Engineer: Which surface does this 84-residue minibinder cover on its target, a DUF4177 domain-containing protein from Flavobacteriaceae?

Target: MEYKVIPFAAHIDHKTGSSNNVALQLEQIINKYNQDGWTYIRMETISNNVASDAGCFGLGAKPGFTVVSNMLVFKK

Starting binder: GEPTAKEIFADPELLQEAIAEAYAEFLEEIDDDPEPGQRYKINVKFYKRGGSYFSDFELPLVDEEGEPVPIPYSYREFRKRLRN

The predicted pose of the binder on its target:
């Protein structure tokens, strides 16, 4: 069984119709991959802890940040 | 072709795609759908060694009891595949 995972970053414009916009973006992606034989399973929200140890060993070299990413899961 | 590790970690979209690829490979490896409520916390370590950038990220896998499950292969092996 093959899996495909697609990052989904919905654009939410200012106040106008933003919830419909997100649903349309999601629908477009699902339909795109359906055309290639992929079946949409679910959206998974993943928390990424991005740590940066790029500083010279010294002051201010801290872990970076946490990023929340939405991942669309498909299978064939 | 393929982007280098430096390019991936400099571009948030490329990084998210690399994480998504690793997660898809994880799903294929365990041959099991995670249940709703199972939490995956992907840890990405970005560091510099000498003049080169390196990345380690760990797919934190947990079982039904919330205990860590070993990753089938290290992120460094995965990263070597992306670069070459």
């Amino acid at each position: 069984m093959e899996y495909k995972v697609i990052p989904f970053a919905a654009h939410i414009d200012h106040k106008t119709g933003s919830s419909n916009n997100v649903a349309l973006q999601l629908e477009q992606i699902i339909n795109k991959y359906n055309q290639d034989g992929w079946t949409y399973i679910r959206m998974e929200t993943i928390s990424n802890n991005v740590a940066s140890d790029a500083g010279c060993f010294g002051l201010g070299a801290k872990p970076g940040f946490t990023v929340v990413s939405n991942m669309l899961v498909f299978k064939k | 072709g393929e982007p280098t590790a430096k390019e991936i970690f400099a571009d948030p979209e490329l990084l998210q795609e690399a994480i998504a690829e690793a997660y898809a490979e994880f799903l294929e490896e365990i041959d099991d759908d995670p249940e709703p409520g199972q939490r995956y916390k992907i840890n990405v370590k970005f560091y510099k060694r000498g003049g080169s950038y390196f990345s380690d990220f760990e797919l934190p896998l947990v079982d039904e009891e919330g205990e860590p499950v070993p990753i089938p292969y290290s992120y460094r092996e995965f990263r070597k595949r992306l670069r070459n």

Analyst: It covers a set of beta strands. The binder's second helix lies across target Tyr3, Val5, Pro7, Ile46 and Met71, while its first strand pairs with the target backbone from Ser47 to Ala51. All structures and binding effects here are computed predictions, not experimental findings.

Engineer: The first trial is I42M. Binder Ile42 rests on target Ile46 and shares a backbone hydrogen bond with Ser47. How would the substitution change the interaction?

Analyst: It is predicted to strengthen it, making this the running best. Met42 still meets target Ile46, though the backbone bond drops out. These contacts don't explain the gain.

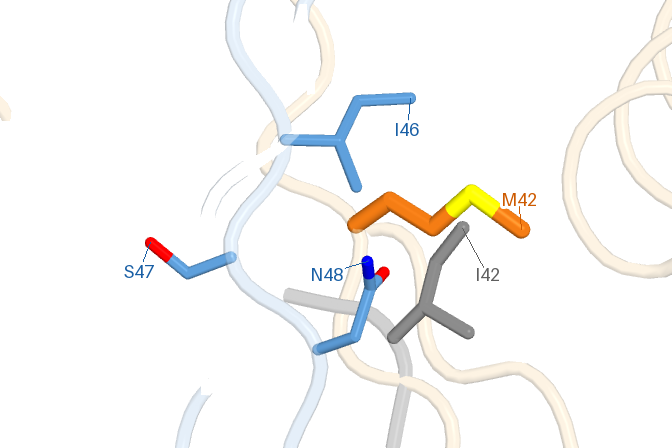
I42M beside target Ile46, Ser47 and Asn48, with the old side chain gray, the new one orange and target residues blue. Only one of the repeated predictions is pictured each time, with dashes for its possible hydrogen bonds; some don't hold up in repeat predictions, and the text doesn't count them.

Engineer: Along the same strand, binder Phe46 only grazes target Asn49, Val50 and Ala51. Which direction does affinity move with F46S?

Analyst: Upward, in the prediction, so it carries forward. Ser46 hydrogen-bonds to target Asn48, touches Val50 and pairs with the backbone of Asn49 and Ala51. A polar side chain may help the two strands settle together.

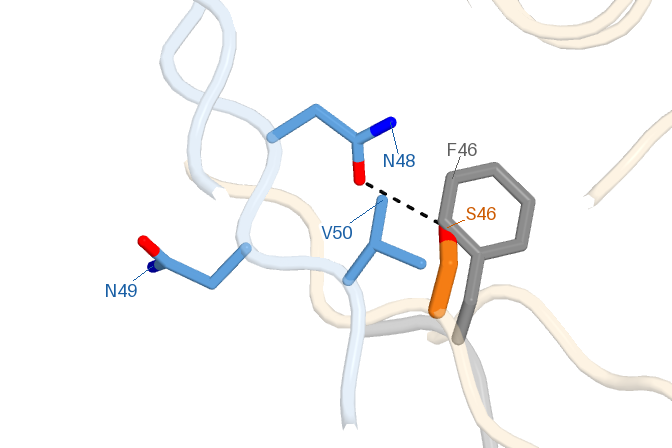
F46S near target Asn48, Asn49 and Val50, with the old binder laid onto the new pose.

Engineer: Pro60, in the binder's second strand, has no lasting target contact. Should I prioritize P60T?

Analyst: Yes, predicted binding rises, and it joins the running best. Thr60 makes no lasting contact either, but binder Phe9 now reaches target Val50, and binder Tyr40 gains packing and a backbone hydrogen bond with target Glu44. Replacing proline restores a backbone NH, which may let the binder's sheet sit better.

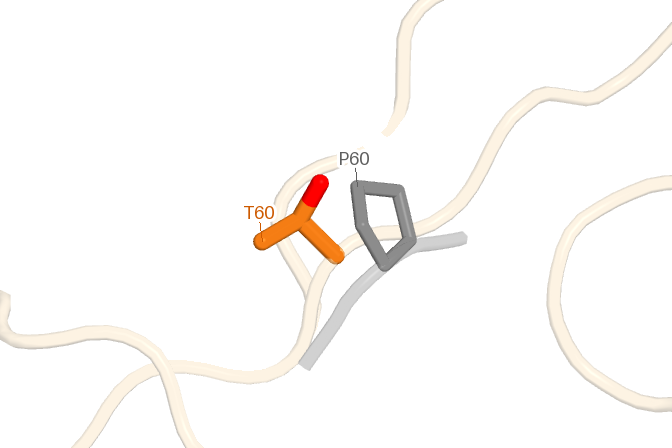
P60T, with no target residue close enough to draw.

Engineer: Binder Val44 touches target Ile46 and Asn48 and pairs with Ser47 and Asn49. How would V44A change the interaction?

Analyst: It would be expected to weaken it, so the running best stands. Ala44 keeps the pairing and target Asn48 but loses Ile46. In this setting, the missing methyl groups probably leave that hydrophobic residue less well covered.

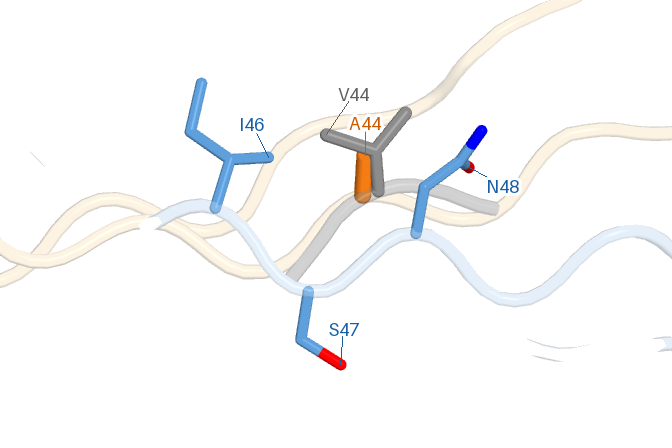
V44A beside target Ile46, Ser47 and Asn48.

Engineer: Binder Met42 now pairs with target Thr45 and Ser47 and lies against Ile46. Which way does affinity move with M42H?

Analyst: Predicted affinity stays about level, and Met42 remains. His42 touches target Ile46 and hydrogen-bonds to Glu44, while binder Tyr40 loses its bond to that glutamate. The exchange may be roughly even.

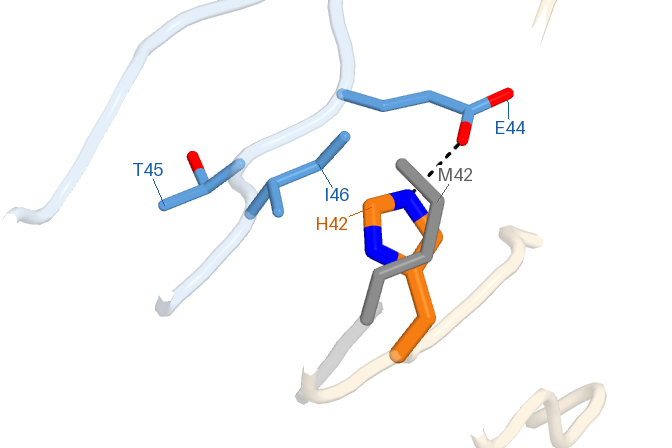
M42H beside target Glu44, Thr45 and Ile46.

Engineer: Lys45, on the binder's first strand, just brushes target Asn48 and Asn49. Should I prioritize K45N?

Analyst: There is no particular reason to; modelled binding is essentially unchanged, so it isn't kept. Binder Asn45 and Asn43 both gain hydrogen bonds to target Asn49, but these may merely replace bonds to water.

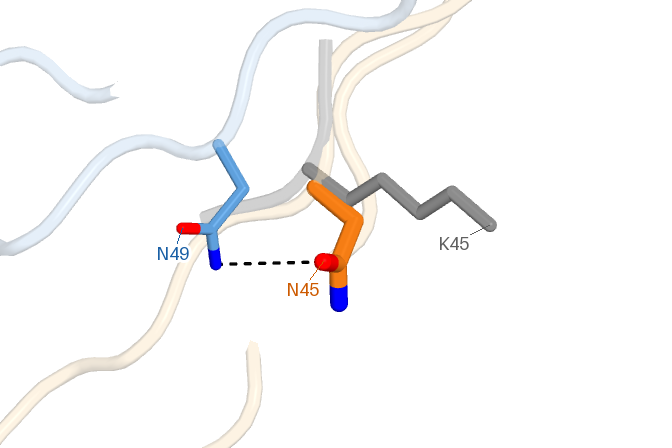
K45N beside target Asn49.

Engineer: Asp33, in a binder loop, sits against target Tyr3 and Lys75, with a hydrogen bond to the first and a salt bridge to the second. What would D33E do to the interaction?

Analyst: It would weaken it, by the prediction. Glu33 keeps target Tyr3 but bridges to Arg42 instead. Binder Ile19 loses target Ile46, and binder Tyr40 loses its backbone bond. With the charge unchanged, the extra length is the likely problem.

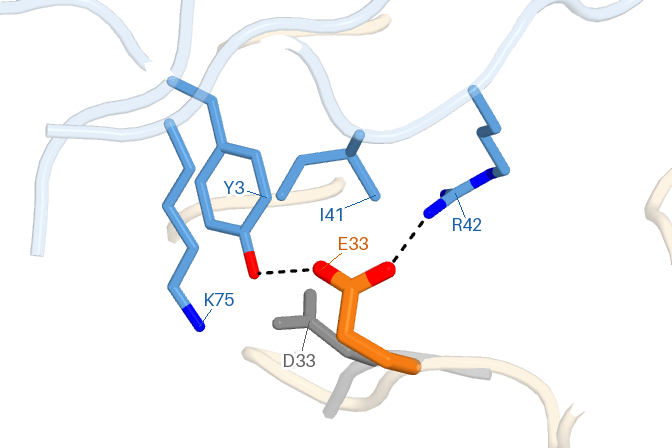
D33E among target Tyr3, Ile41, Arg42 and Lys75.

Engineer: On the binder's second helix, Leu15 skims target Asn48 and Val50, and binder Leu27 leans on target Tyr3. Where does affinity go with L15S/L27M?

Analyst: Downward, as computed. Ser15 hardly reaches target Asn48, and Met27 keeps target Tyr3. The helix gains contacts with target Ile46, Met71 and Val73, but binder Gln16 loses target Val67 and its bond to Ser69, and binder Ile19 loses target Asn48. The helix may sit less favorably, though neither substitution can be blamed alone.

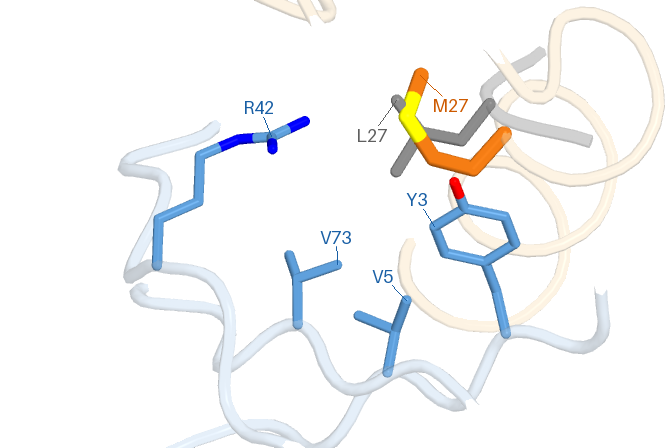
L27M among target Tyr3, Val5, Arg42 and Val73.

Engineer: Should I prioritize L27A, which changes only that leucine against target Tyr3?

Analyst: No, predicted binding falls sharply. The binder can't be placed reliably, so there are no new contacts to describe. Alanine is probably too short to supply the hydrophobic packing against the tyrosine ring.

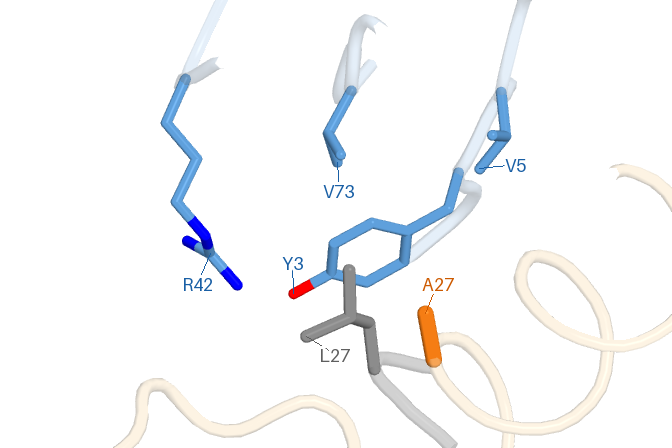
L27A with target Tyr3, Val5, Arg42 and Val73.

Engineer: A turn away, binder Ala24 nestles against target Tyr3 and Val5. How would A24V change the interaction?

Analyst: It is predicted to weaken it. Val24 adds target Lys4, but binder Glu28 loses target Glu2, binder Phe9 loses target Val50, and binder Tyr40's backbone bond goes. A branched side chain may wedge the helix out of position.

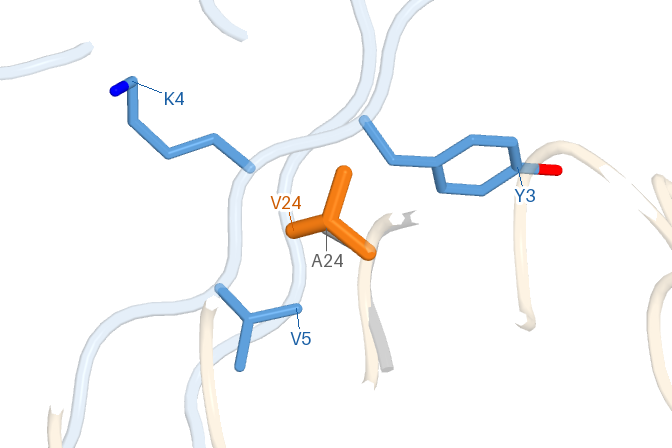
A24V against target Tyr3, Lys4 and Val5.

Engineer: Back at binder Asp33, bonded to target Tyr3 and Lys75, which direction does affinity move with D33W?

Analyst: Downward, in the model. Trp33 holds no stable contact with the target, and losing the hydrogen bond and salt bridge plausibly accounts for the drop.

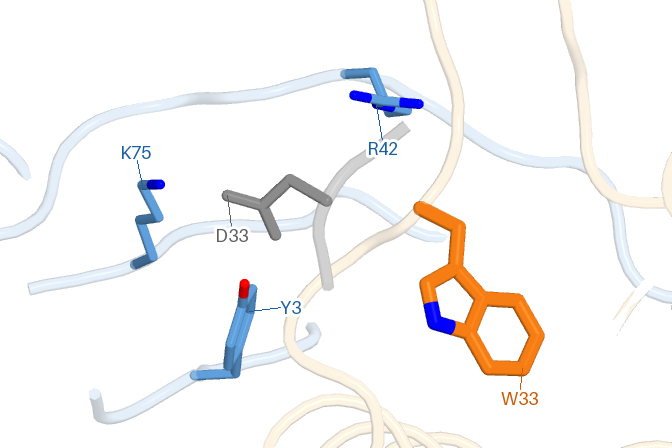
D33W with target Tyr3, Arg42 and Lys75.

Engineer: Should I prioritize A24I, at the alanine lying on target Tyr3 and Val5?

Analyst: No, deprioritize it; expected binding falls. Ile24 also adds target Lys4, but binder Glu28 loses target Glu2 and its bond to the Tyr3 backbone, and binder Val44 loses target Ile46. As with valine, the space seems too tight for a branched side chain.

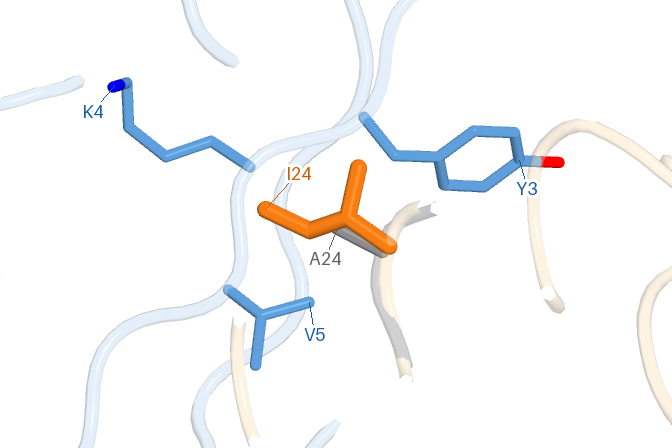
A24I against target Tyr3, Lys4 and Val5.

Engineer: How would D33T, replacing the aspartate that holds target Tyr3 and Lys75, change the interaction?

Analyst: It would weaken it, the prediction says, leaving I42M/F46S/P60T as the running best. Thr33 only grazes target Lys75. Binder Ile19 again loses target Ile46, and binder Tyr40 its backbone bond. Neutral threonine cannot form the salt bridge, which probably contributes.

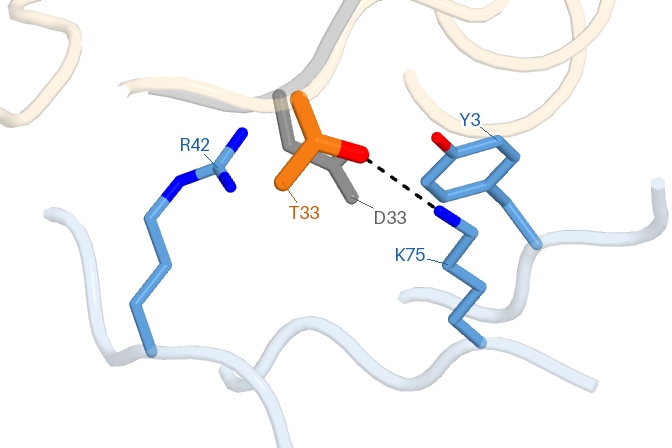
D33T with target Tyr3, Arg42 and Lys75.

Engineer: Binder Met42 and Val44 both pair with the target strand and touch its Ile46. Which way does affinity move with M42I/V44A?

Analyst: Upward, as predicted for the pair, which becomes the running best. Ile42 contacts target Glu44 and Ile46 and pairs with Ser47, while Ala44 keeps its pairing and target Asn48. Binder Tyr23 also gains target Ile46. Yet V44A alone fares worse, and isoleucine trails methionine in the first trial. The positions seem coupled, perhaps because branched isoleucine fits better beside a small neighbor.

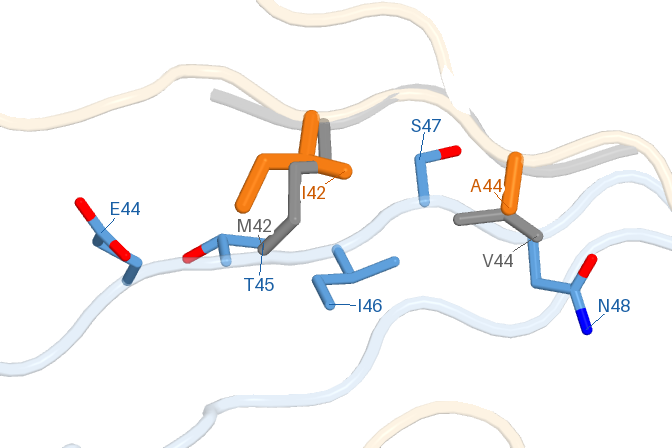
M42I/V44A along target Glu44, Thr45, Ile46, Ser47 and Asn48.

Engineer: Ser52, in the binder's second strand, makes no consistent target contact. Should I prioritize S52D?

Analyst: Not especially; predicted binding is about the same, so serine stays. Asp52 is also clear of the target, presumably leaving its charge without a partner there.

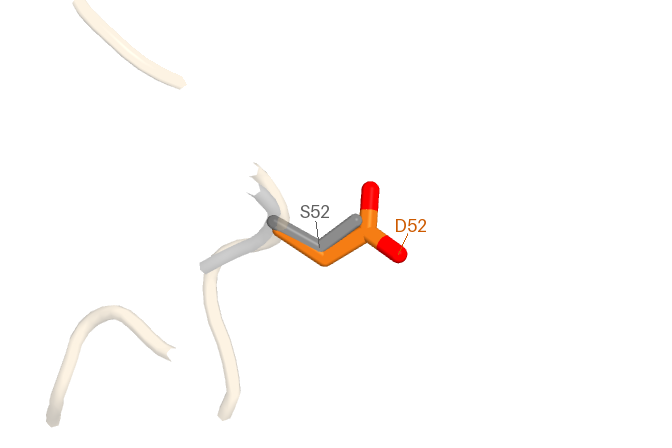
S52D, with no target residue near enough to show.

Engineer: Binder Ser55 likewise lies off the interface. How would S55L change the interaction?

Analyst: It likely wouldn't, by the model, and it isn't kept. Leu55 finds no lasting target contact. Elsewhere, gains at target Met71 and Arg42 may offset losses at Val50 and Glu44.

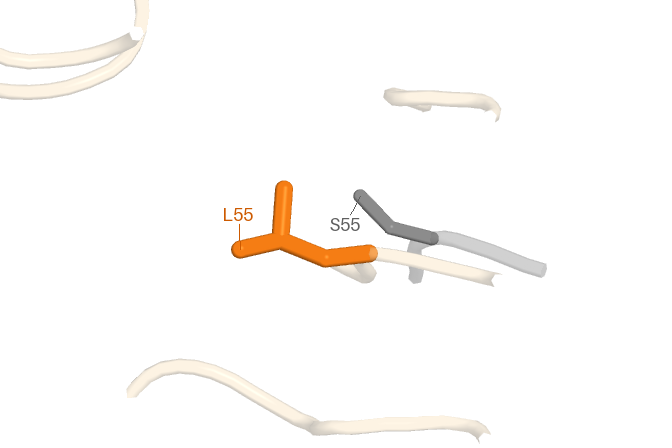
S55L, with no target residue in drawing range.

Engineer: In this running best, binder Asp33 bonds to target Tyr3 and bridges both Arg42 and Lys75. Where does affinity go with D33W here?

Analyst: Steeply downward, in the prediction. This time Trp33 hydrogen-bonds to target Tyr3 and lies against it, Ile41, Arg42 and Val73. However, both salt bridges vanish, binder Pro34 loses target Arg42, and binder Tyr40 loses its backbone bond. Added packing apparently can't replace a well-placed charge.

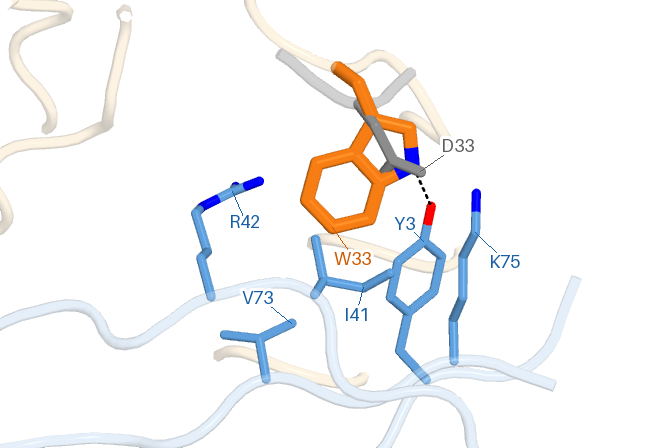
D33W among target Tyr3, Ile41, Arg42, Val73 and Lys75.

Engineer: Binder Ile42 touches target Glu44 and Ile46 and pairs with Ser47. Should I prioritize I42W?

Analyst: No, computed binding falls a long way. Trp42 keeps target Ile46 and hydrogen-bonds to Glu44, but the Ser47 pairing goes, as do contacts from binder Phe9, Ile19 and Tyr40. The double ring is probably too bulky for a site that accepts methionine or histidine.

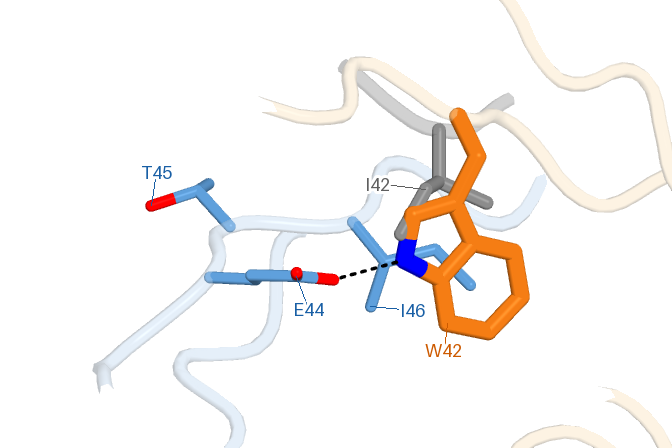
I42W beside target Glu44, Thr45 and Ile46.

Engineer: Binder Ser46 bonds to target Asn48, touches Val50 and pairs with Asn49 and Ala51. How would S46H change the interaction?

Analyst: Little change is predicted, so serine stays. His46 keeps all those contacts and adds packing against target Asn48. Hydrogen bonding may matter more here than small size.

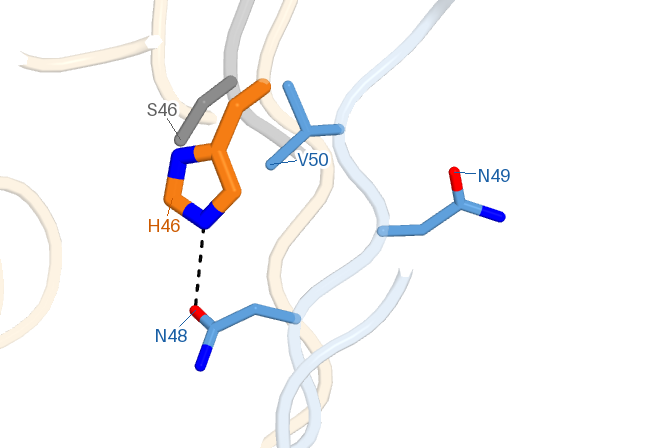
S46H beside target Asn48, Asn49 and Val50.

Engineer: Which design is best overall?

Analyst: The one carrying V44A/F46S/P60T, with binder position 42 back at isoleucine. It is predicted to bind far better than the start, with a confidently modelled interface.

Final binder: GEPTAKEIFADPELLQEAIAEAYAEFLEEIDDDPEPGQRYKINAKSYKRGGSYFSDFELTLVDEEGEPVPIPYSYREFRKRLRN

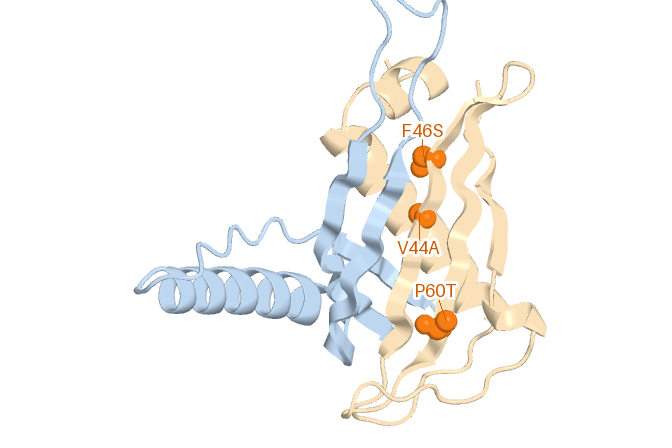
The final complex, with the target pale blue, the binder pale orange and side chains that differ from the start as orange spheres.

Engineer: What does this target want from a binder?

Analyst: The predictions favor a strand paired with target Ser47, Asn49 and Ala51. On that binder strand, they prefer hydrophobic Ile42 together with small Ala44, and a hydrogen-bonding serine or histidine at 46. Away from the interface, threonine is favored over proline at binder position 60.

On the binder's helix, they favor small Ala24 against target Val5 and hydrophobic Leu27 against target Tyr3. Binder Gln16, Ile19, Ala20, Tyr23 and Glu28 also carry contacts, though no trial varies them. In the loop, short, acidic Asp33 suits target Tyr3, Arg42 and Lys75.

The predictions are indifferent to the substitutions tried at binder positions 45, 52 and 55. They argue against branched bulk at 24, alanine at 27, the L15S/L27M pair, tryptophan at 42, Ala44 beside Met42, and a longer or uncharged side chain at 33.